Researcher: The target is the eukaryotic molybdopterin synthase sulfur carrier subunit.

Target sequence: MQIKVLYFAKSREVAGVNEQTFELGDGAHTEDLLAQIIAAHPALDSVMKTCVFALNQEYVRPQDKEALKDGDEVAIIPPLSGG

Starting minibinder sequence: DLSEAEKLAEKYVRKAGRKAARILEKIYKRISSPEKREKAVKLVEKMLRDFKRTLERMIEEHPGASLEELRRDMEYISRVFLKRVARELEEIAQ

Predicted starting complex, target first:
Amino acid sequence: MQIKVLYFAKSREVAGVNEQTFELGDGAHTEDLLAQIIAAHPALDSVMKTCVFALNQEYVRPQDKEALKDGDEVAIIPPLSGG
Amino acid sequence: DLSEAEKLAEKYVRKAGRKAARILEKIYKRISSPEKREKAVKLVEKMLRDFKRTLERMIEEHPGASLEELRRDMEYISRVFLKRVARELEEIAQ
């Protein structure tokens, strides 16, 4: 499946691109995508510890992992809550 | 005097605040419990404060960002914020 990743704020600066498409196996979840993002951009490892995902513009709760579908859009954004 | 980036953030906070207030008003009418109504108001106030802080931090941590980059970021993050406000309030109203 193809997943489009959008980088915002700090993650955009570190990745050096606005967006990137990743190929993942069927049945992949947001945690599988995170591993691929870090593999492509090792400098994002520390940044991703404070960022969150928005799956098709919907916030992904820290305790949830979400199943991905072909053509999904995942945004890397700063946290929207302090805890 | 606020920078152009700070003025932009204030614009998005005000706009998000008005939209969040409309969402709250719509759902508030469906809540019969005074306790849940108070919880809903306090939640929106907290989420808006956190949203404001997020935008302020973006400016502070990325002083070289162009206004167009900031506008793109703030626009997208505002949409995510408002969808989350709606979801959290629906959970209270259940």

Modeller: All the structures and effects discussed here are a structural model's predictions, plausible but not verified by measurement.

Researcher: What does D73I, in the binder's third helix, do?

Modeller: It is predicted to bind more weakly. Asp73 lies against target Phe8, hydrogen-bonds to the backbone of target Ala9 and forms a salt bridge with target Arg12. Isoleucine keeps Phe8 and reaches target Pro78, but cannot make either polar interaction, which probably explains the decline. Binder Thr54 also loses its hydrogen bond to the backbone of target Pro79.

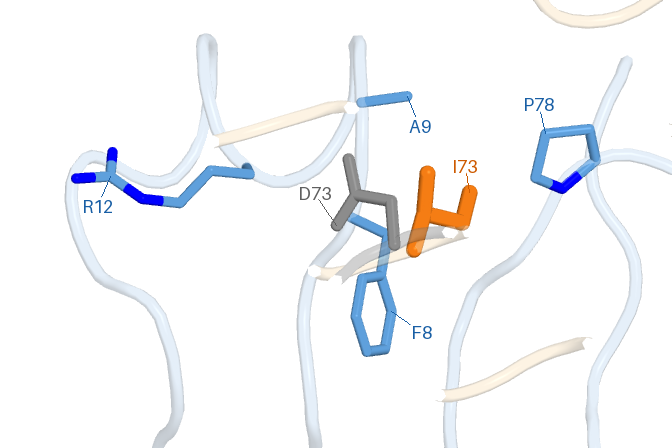
D73I, with the old side chain in gray, the new one in orange, and target Phe8, Ala9, Arg12 and Pro78 in blue. Throughout, dashed lines are the polar contacts of just the one model drawn; only those that persist from model to model count as bonds in the text.

Researcher: And M58Y, in the second helix of the starting design?

Modeller: The predicted effect is strongly negative. Met58 touches target Ala9 and Pro78, whereas tyrosine retains only Ala9, and binder Asp73 loses its hydrogen bond to that residue's backbone. The rigid ring may fit poorly where a flexible chain can settle, disturbing its neighbours.

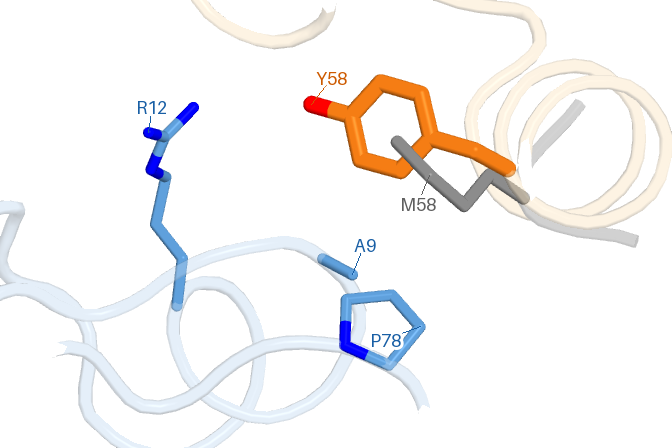
M58Y beside target Ala9, Arg12 and Pro78.

Researcher: How does V80A, in the third helix, fare?

Modeller: The prediction is essentially unchanged, so valine stays. Val80 nestles among target Ala54, Gln57, Tyr59, Ile77 and Leu80, while alanine reaches only Tyr59. New contacts elsewhere may compensate: binder Tyr76 meets target Ile77, and binder Phe81 meets target Leu80.

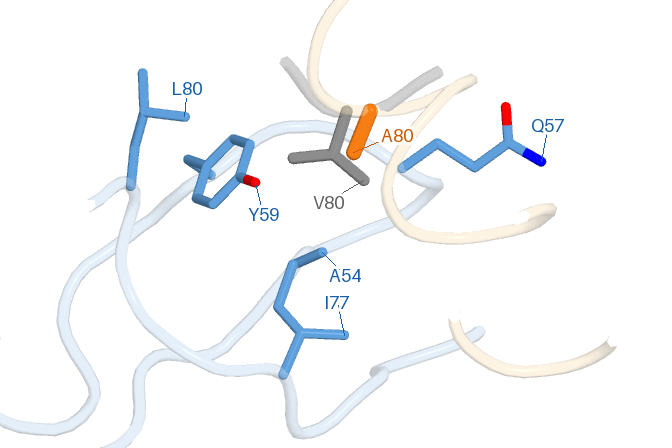
V80A among target Ala54, Gln57, Tyr59, Ile77 and Leu80.

Researcher: What about a larger side chain there, V80L?

Modeller: That design is expected to be a much weaker binder. Leucine keeps most of valine's partners but loses target Leu80, and binder Ile77 separates from target Ile77. Since alanine is tolerated, I infer that space is limited here and extra bulk displaces nearby packing.

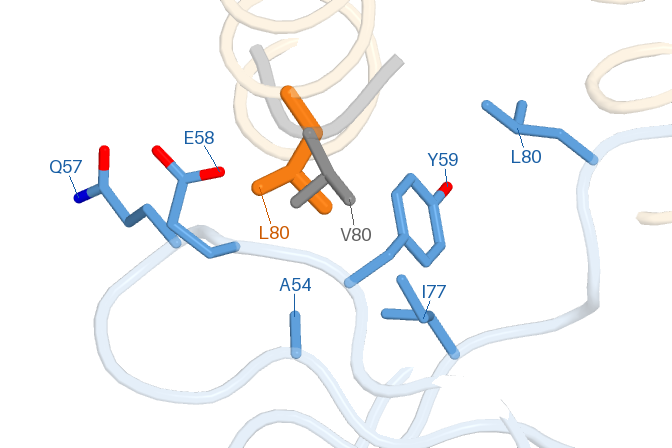
V80L with target Ala54, Gln57, Tyr59, Ile77 and Leu80.

Researcher: What happens with D50N, in the second helix?

Modeller: The predicted effect is neutral. Asp50 rests against target Ser81, near the end of the target chain, and asparagine touches both that residue and target Gly82. The negative charge appears dispensable, but removing it brings no advantage.

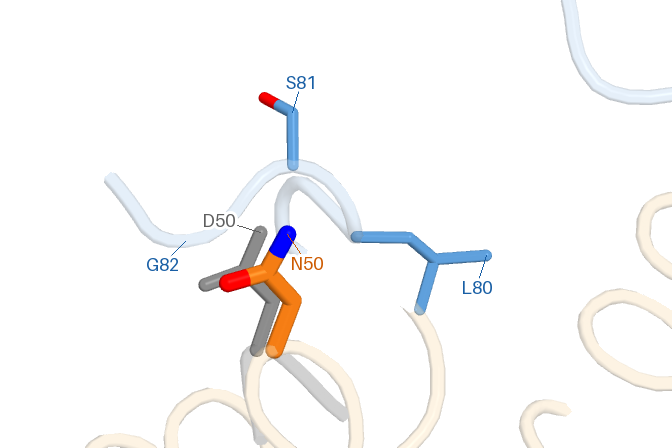
D50N near target Leu80, Ser81 and Gly82.

Researcher: And R72A, in the third helix?

Modeller: It is disfavored by the calculation. Arg72 lies against target Phe8, although it also sits near the like charge of target Arg12. Alanine makes no lasting contact, and the hydrogen bond from binder Asp73 to target Ala9 disappears. The long side chain's packing seems to outweigh any repulsion.

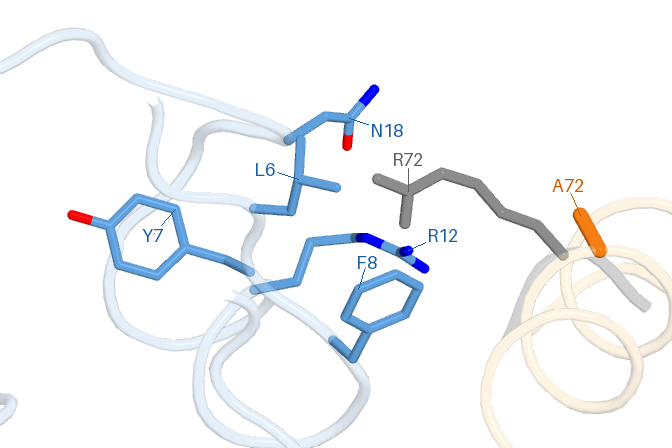
R72A with target Tyr7, Phe8, Arg12 and Asn18.

Researcher: One helical turn along, what does Y76L do?

Modeller: It gives a far poorer predicted binder. Tyr76 fits against target Leu6, Phe8, Gln57 and Ala75 and hydrogen-bonds to target Glu73. With leucine, the binder cannot be placed reliably, so its new contacts are unknown. Losing both the broad ring and its hydroxyl plausibly removes an anchor.

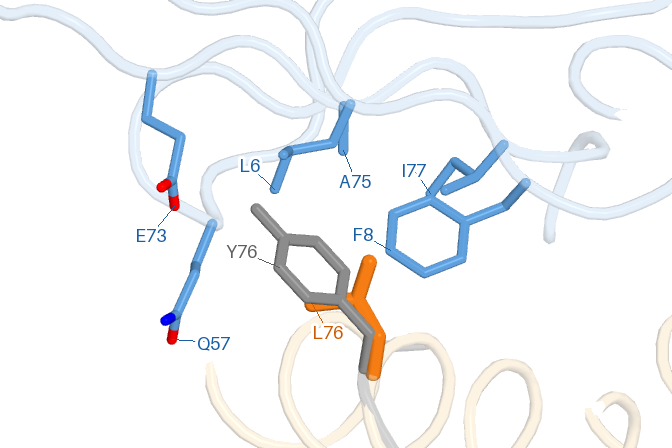
Y76L with target Leu6, Phe8, Gln57, Glu73 and Ala75.

Researcher: How about K83H, further along that helix?

Modeller: Predicted binding stays about the same. Lys83 touches target Gln57; histidine keeps that contact, hydrogen-bonds to the same residue's backbone and reaches target Glu58. The added contacts yield no clear benefit, and the starting sequence remains the best design so far.

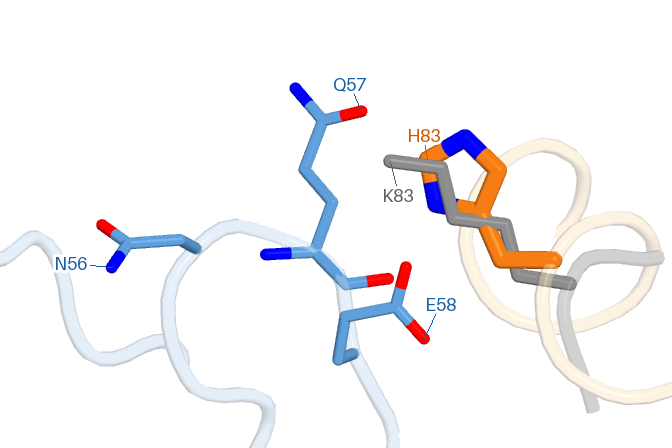
K83H beside target Asn56, Gln57 and Glu58.

Researcher: What about the neighbouring replacement, R84L?

Modeller: This design is predicted to bind more tightly. Arg84 lies against target Tyr59 without forming a salt bridge. Leucine keeps Tyr59 and adds target Leu80, suggesting that a compact nonpolar side chain suits this hydrophobic patch better than a charged one. This becomes the best design so far, and R84L is carried forward.

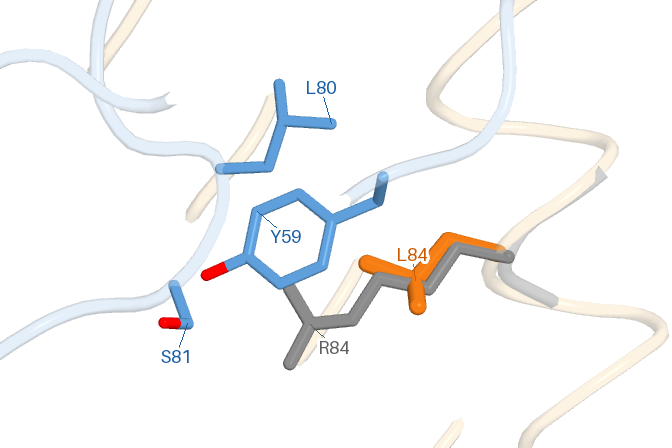
R84L with target Tyr59, Leu80 and Ser81.

Researcher: On that background, what does I77L do in the third helix?

Modeller: The calculation has no real preference. Either side chain touches target Ile77 and Pro78, so this nonpolar surface seems to accept both branching patterns. Binder Arg72 gains contact with target Asn18, including a backbone hydrogen bond, without changing the outcome. The binder keeps its isoleucine.

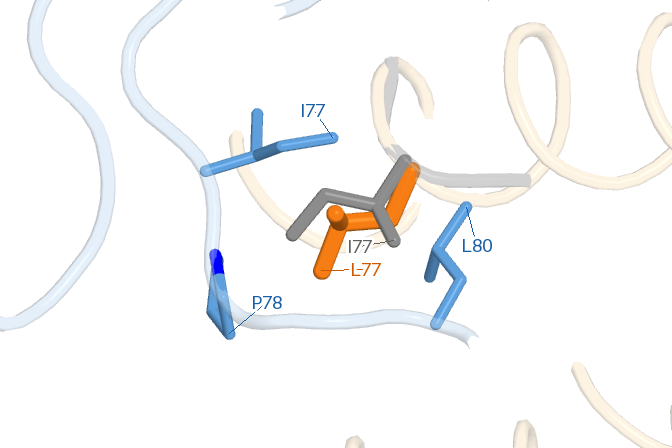
Binder replacement I77L with target Ile77, Pro78 and Leu80.

Researcher: Returning to binder position 76, how does Y76R fare?

Modeller: It is predicted to bind far more weakly, and no dependable bound arrangement emerges. Arginine could in principle pair with target Glu73, but it lacks the aromatic ring that tyrosine sets against target Leu6 and Phe8. Together with Y76L, this suggests that neither hydrogen-bonding ability nor hydrophobicity alone is enough.

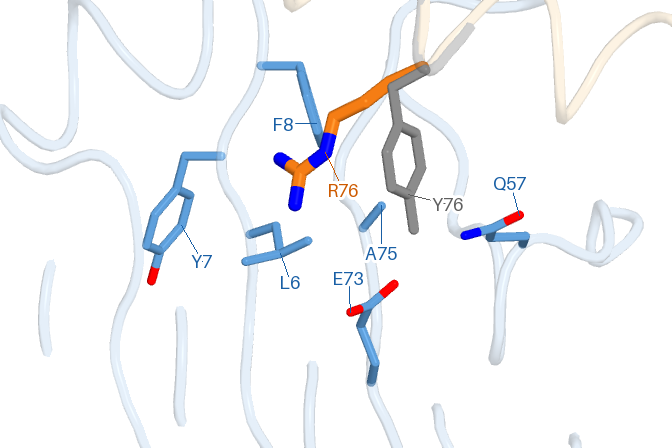
Y76R laid onto the earlier design's pose, with target Leu6, Phe8, Gln57, Glu73 and Ala75.

Researcher: And E91D, near the end of the third helix?

Modeller: There is little predicted change. Glutamate and the shorter aspartate both form a salt bridge with target Arg61, so the pairing apparently tolerates either length. Glu91 stays in the binder.

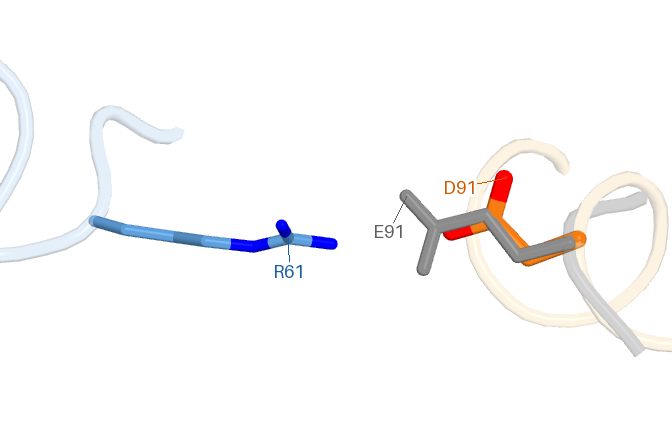
E91D beside target Arg61.

Researcher: What does the same replacement do a turn earlier, as E88D?

Modeller: It is expected to bind about equally well. Glu88 only grazes target Arg61, and aspartate has no persistent contact with the target. There seems to be little interaction to lose.

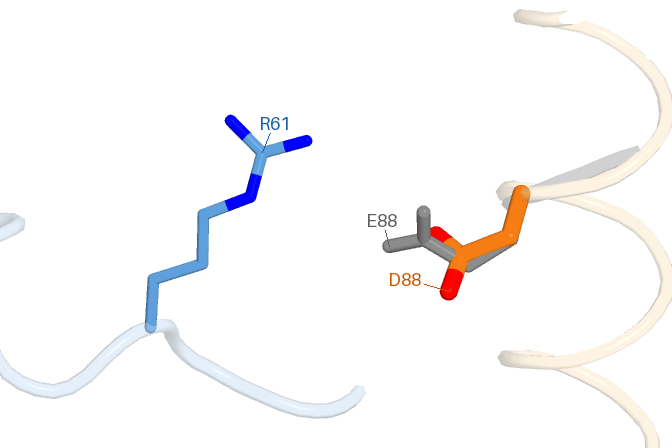
E88D with target Arg61.

Researcher: And a nonpolar residue there, E88L?

Modeller: That is neither favored nor disfavored by the calculation. Leucine gives up the marginal contact with target Arg61 and finds no stable partner. Binder Arg72 again picks up target Asn18 with no evident benefit. Binder position 88 looks peripheral, and neither replacement is kept.

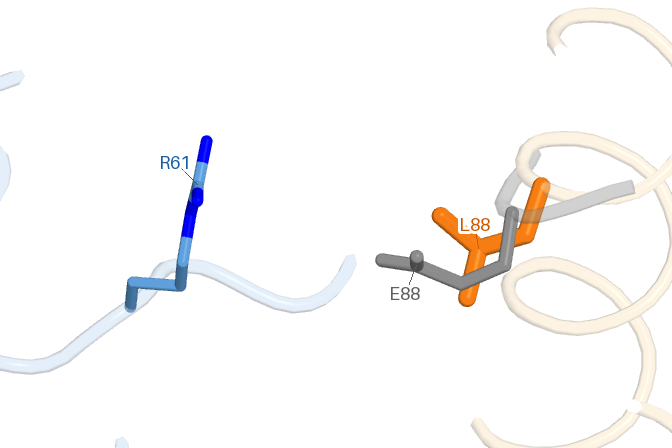
E88L with target Arg61.

Researcher: What comes of reversing a charge with K83E?

Modeller: The predicted effect is negligible, so lysine stays. Glutamate trades the contact with target Gln57 for one with target Glu58 and a hydrogen bond to the backbone of target Tyr59. Repulsion from Glu58 may offset what that bond offers, or the position may simply matter little, as histidine also suggests.

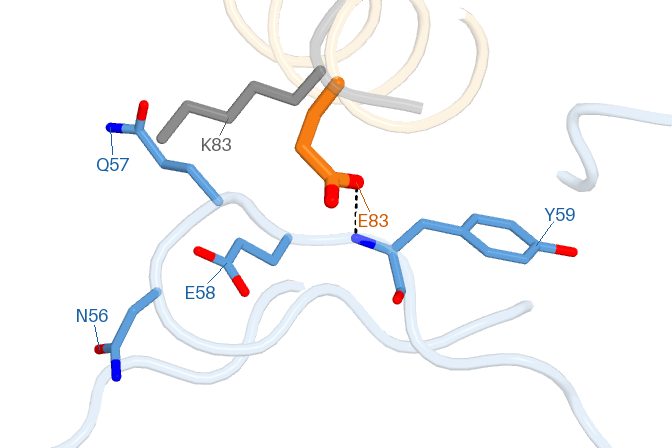
K83E with target Asn56, Gln57, Glu58 and Tyr59.

Researcher: Back in the second helix, what about D50V?

Modeller: It is a comparable predicted binder. In the best design so far, Asp50 touches target Ser81 and hydrogen-bonds to the backbone of target Gly82. Valine loses that bond but keeps Ser81 and meets target Leu80, as does binder Ile77. Nonpolar contact may substitute for the polar one, and the replacement is not kept.

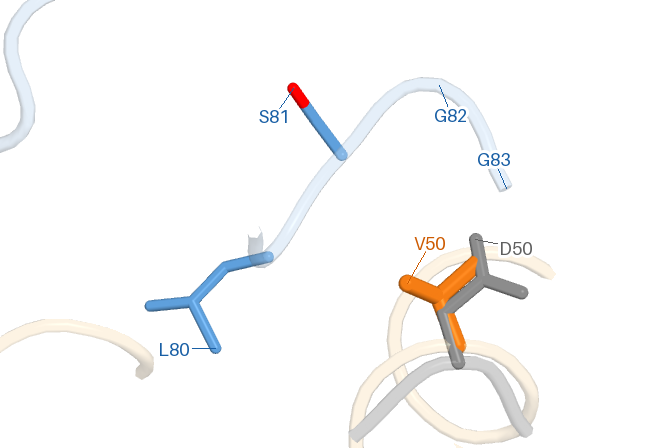
D50V alongside target Leu80, Ser81, Gly82 and Gly83.

Researcher: How does D73R turn out?

Modeller: The calculation strongly disfavors it, and the binder's placement becomes uncertain. The replacement removes the carboxylate that links to the backbone of target Ala9 and to target Arg12. It would also bring a bulky positive group near that arginine, a likely source of repulsion.

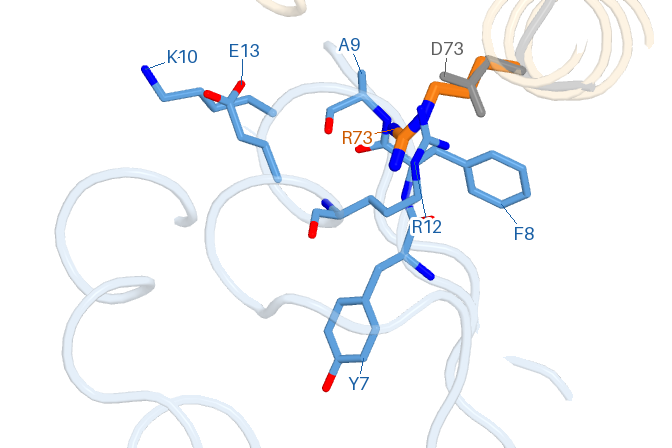
D73R laid onto the earlier design's pose, with target Phe8, Ala9, Arg12 and Glu13.

Researcher: And D73E?

Modeller: Predicted binding is about level. Glutamate reproduces aspartate's interactions with the target: the Phe8 contact, the Ala9 backbone hydrogen bond and the Arg12 salt bridge. Set beside isoleucine and arginine, it suggests that the carboxylate matters more than the exact length. The binder retains Asp73.

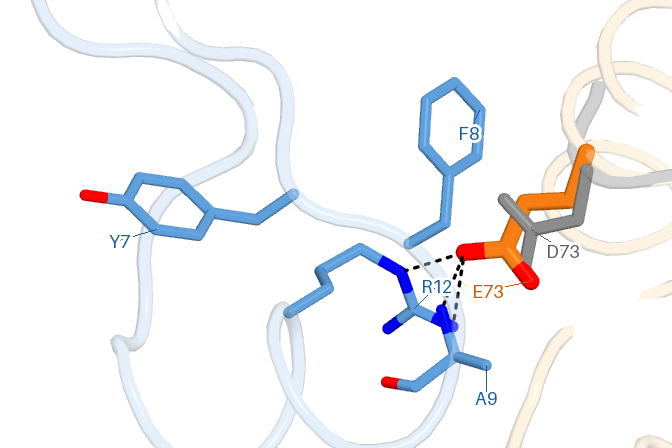
D73E with target Tyr7, Phe8, Ala9 and Arg12.

Researcher: What does H62T do, in the loop between the second and third helices?

Modeller: The predicted effect is positive, and the replacement is kept. In the design it is made from, His62 touches target Ala9, Lys10 and Glu13, hydrogen-bonding to Glu13 and the Lys10 backbone. Threonine touches just Ala9 and Glu13, without those bonds. Meanwhile, binder Asp73 gains packing against target Ala9, and binder Arg72 meets target Asn18 and bonds to its backbone. A smaller loop residue may let this region settle better. However, the Asn18 contacts also appear in unimproved designs, so the contacts do not fully explain the gain.

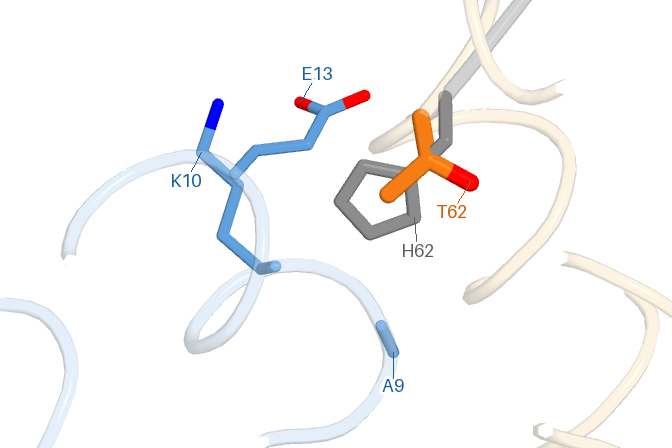
H62T beside target Ala9, Lys10 and Glu13.

Researcher: Which design is best overall?

Modeller: The one carrying R84L and H62T. It is expected to be a much stronger binder than the starting design, and its interface is modelled with confidence.

Final sequence: DLSEAEKLAEKYVRKAGRKAARILEKIYKRISSPEKREKAVKLVEKMLRDFKRTLERMIEETPGASLEELRRDMEYISRVFLKLVARELEEIAQ

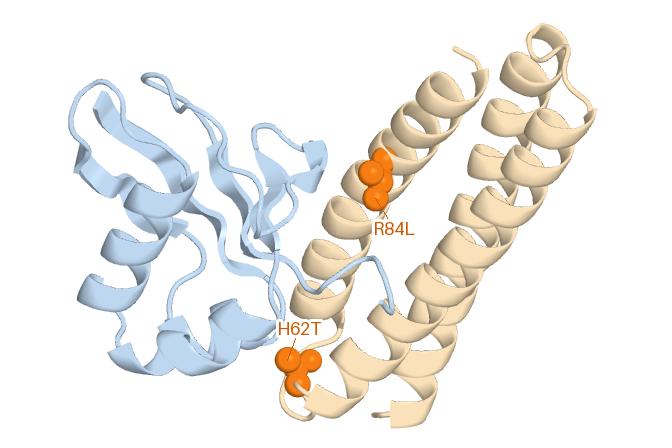
The final complex, with the target in pale blue, the binder in pale orange, and the side chains from R84L and H62T as orange spheres.

Researcher: So what does this target want from a binder?

Modeller: The predictions favor an interface carried mainly by the binder's third helix. They prefer tyrosine at position 76, lying against target Leu6 and Phe8 and bonding to target Glu73. Binder position 73 does best with aspartate or glutamate, facing target Arg12 and the Ala9 backbone, while binder Arg72 is worth keeping against target Phe8.

Around target Tyr59, Ile77, Pro78 and Leu80, the calculation favors nonpolar side chains of suitable size: isoleucine or leucine at binder position 77, valine or alanine at 80, and leucine at 84. Near target Ala9, it prefers methionine to tyrosine at binder position 58, and threonine to histidine at 62. Binder positions 50, 83, 88 and 91 tolerate the replacements tried, and extra contacts there bring no clear predicted gain.

The predictions argue against replacing binder Tyr76 with leucine or arginine, removing or reversing the negative charge at 73, trimming 72 to alanine, or adding bulk at 58 or 80.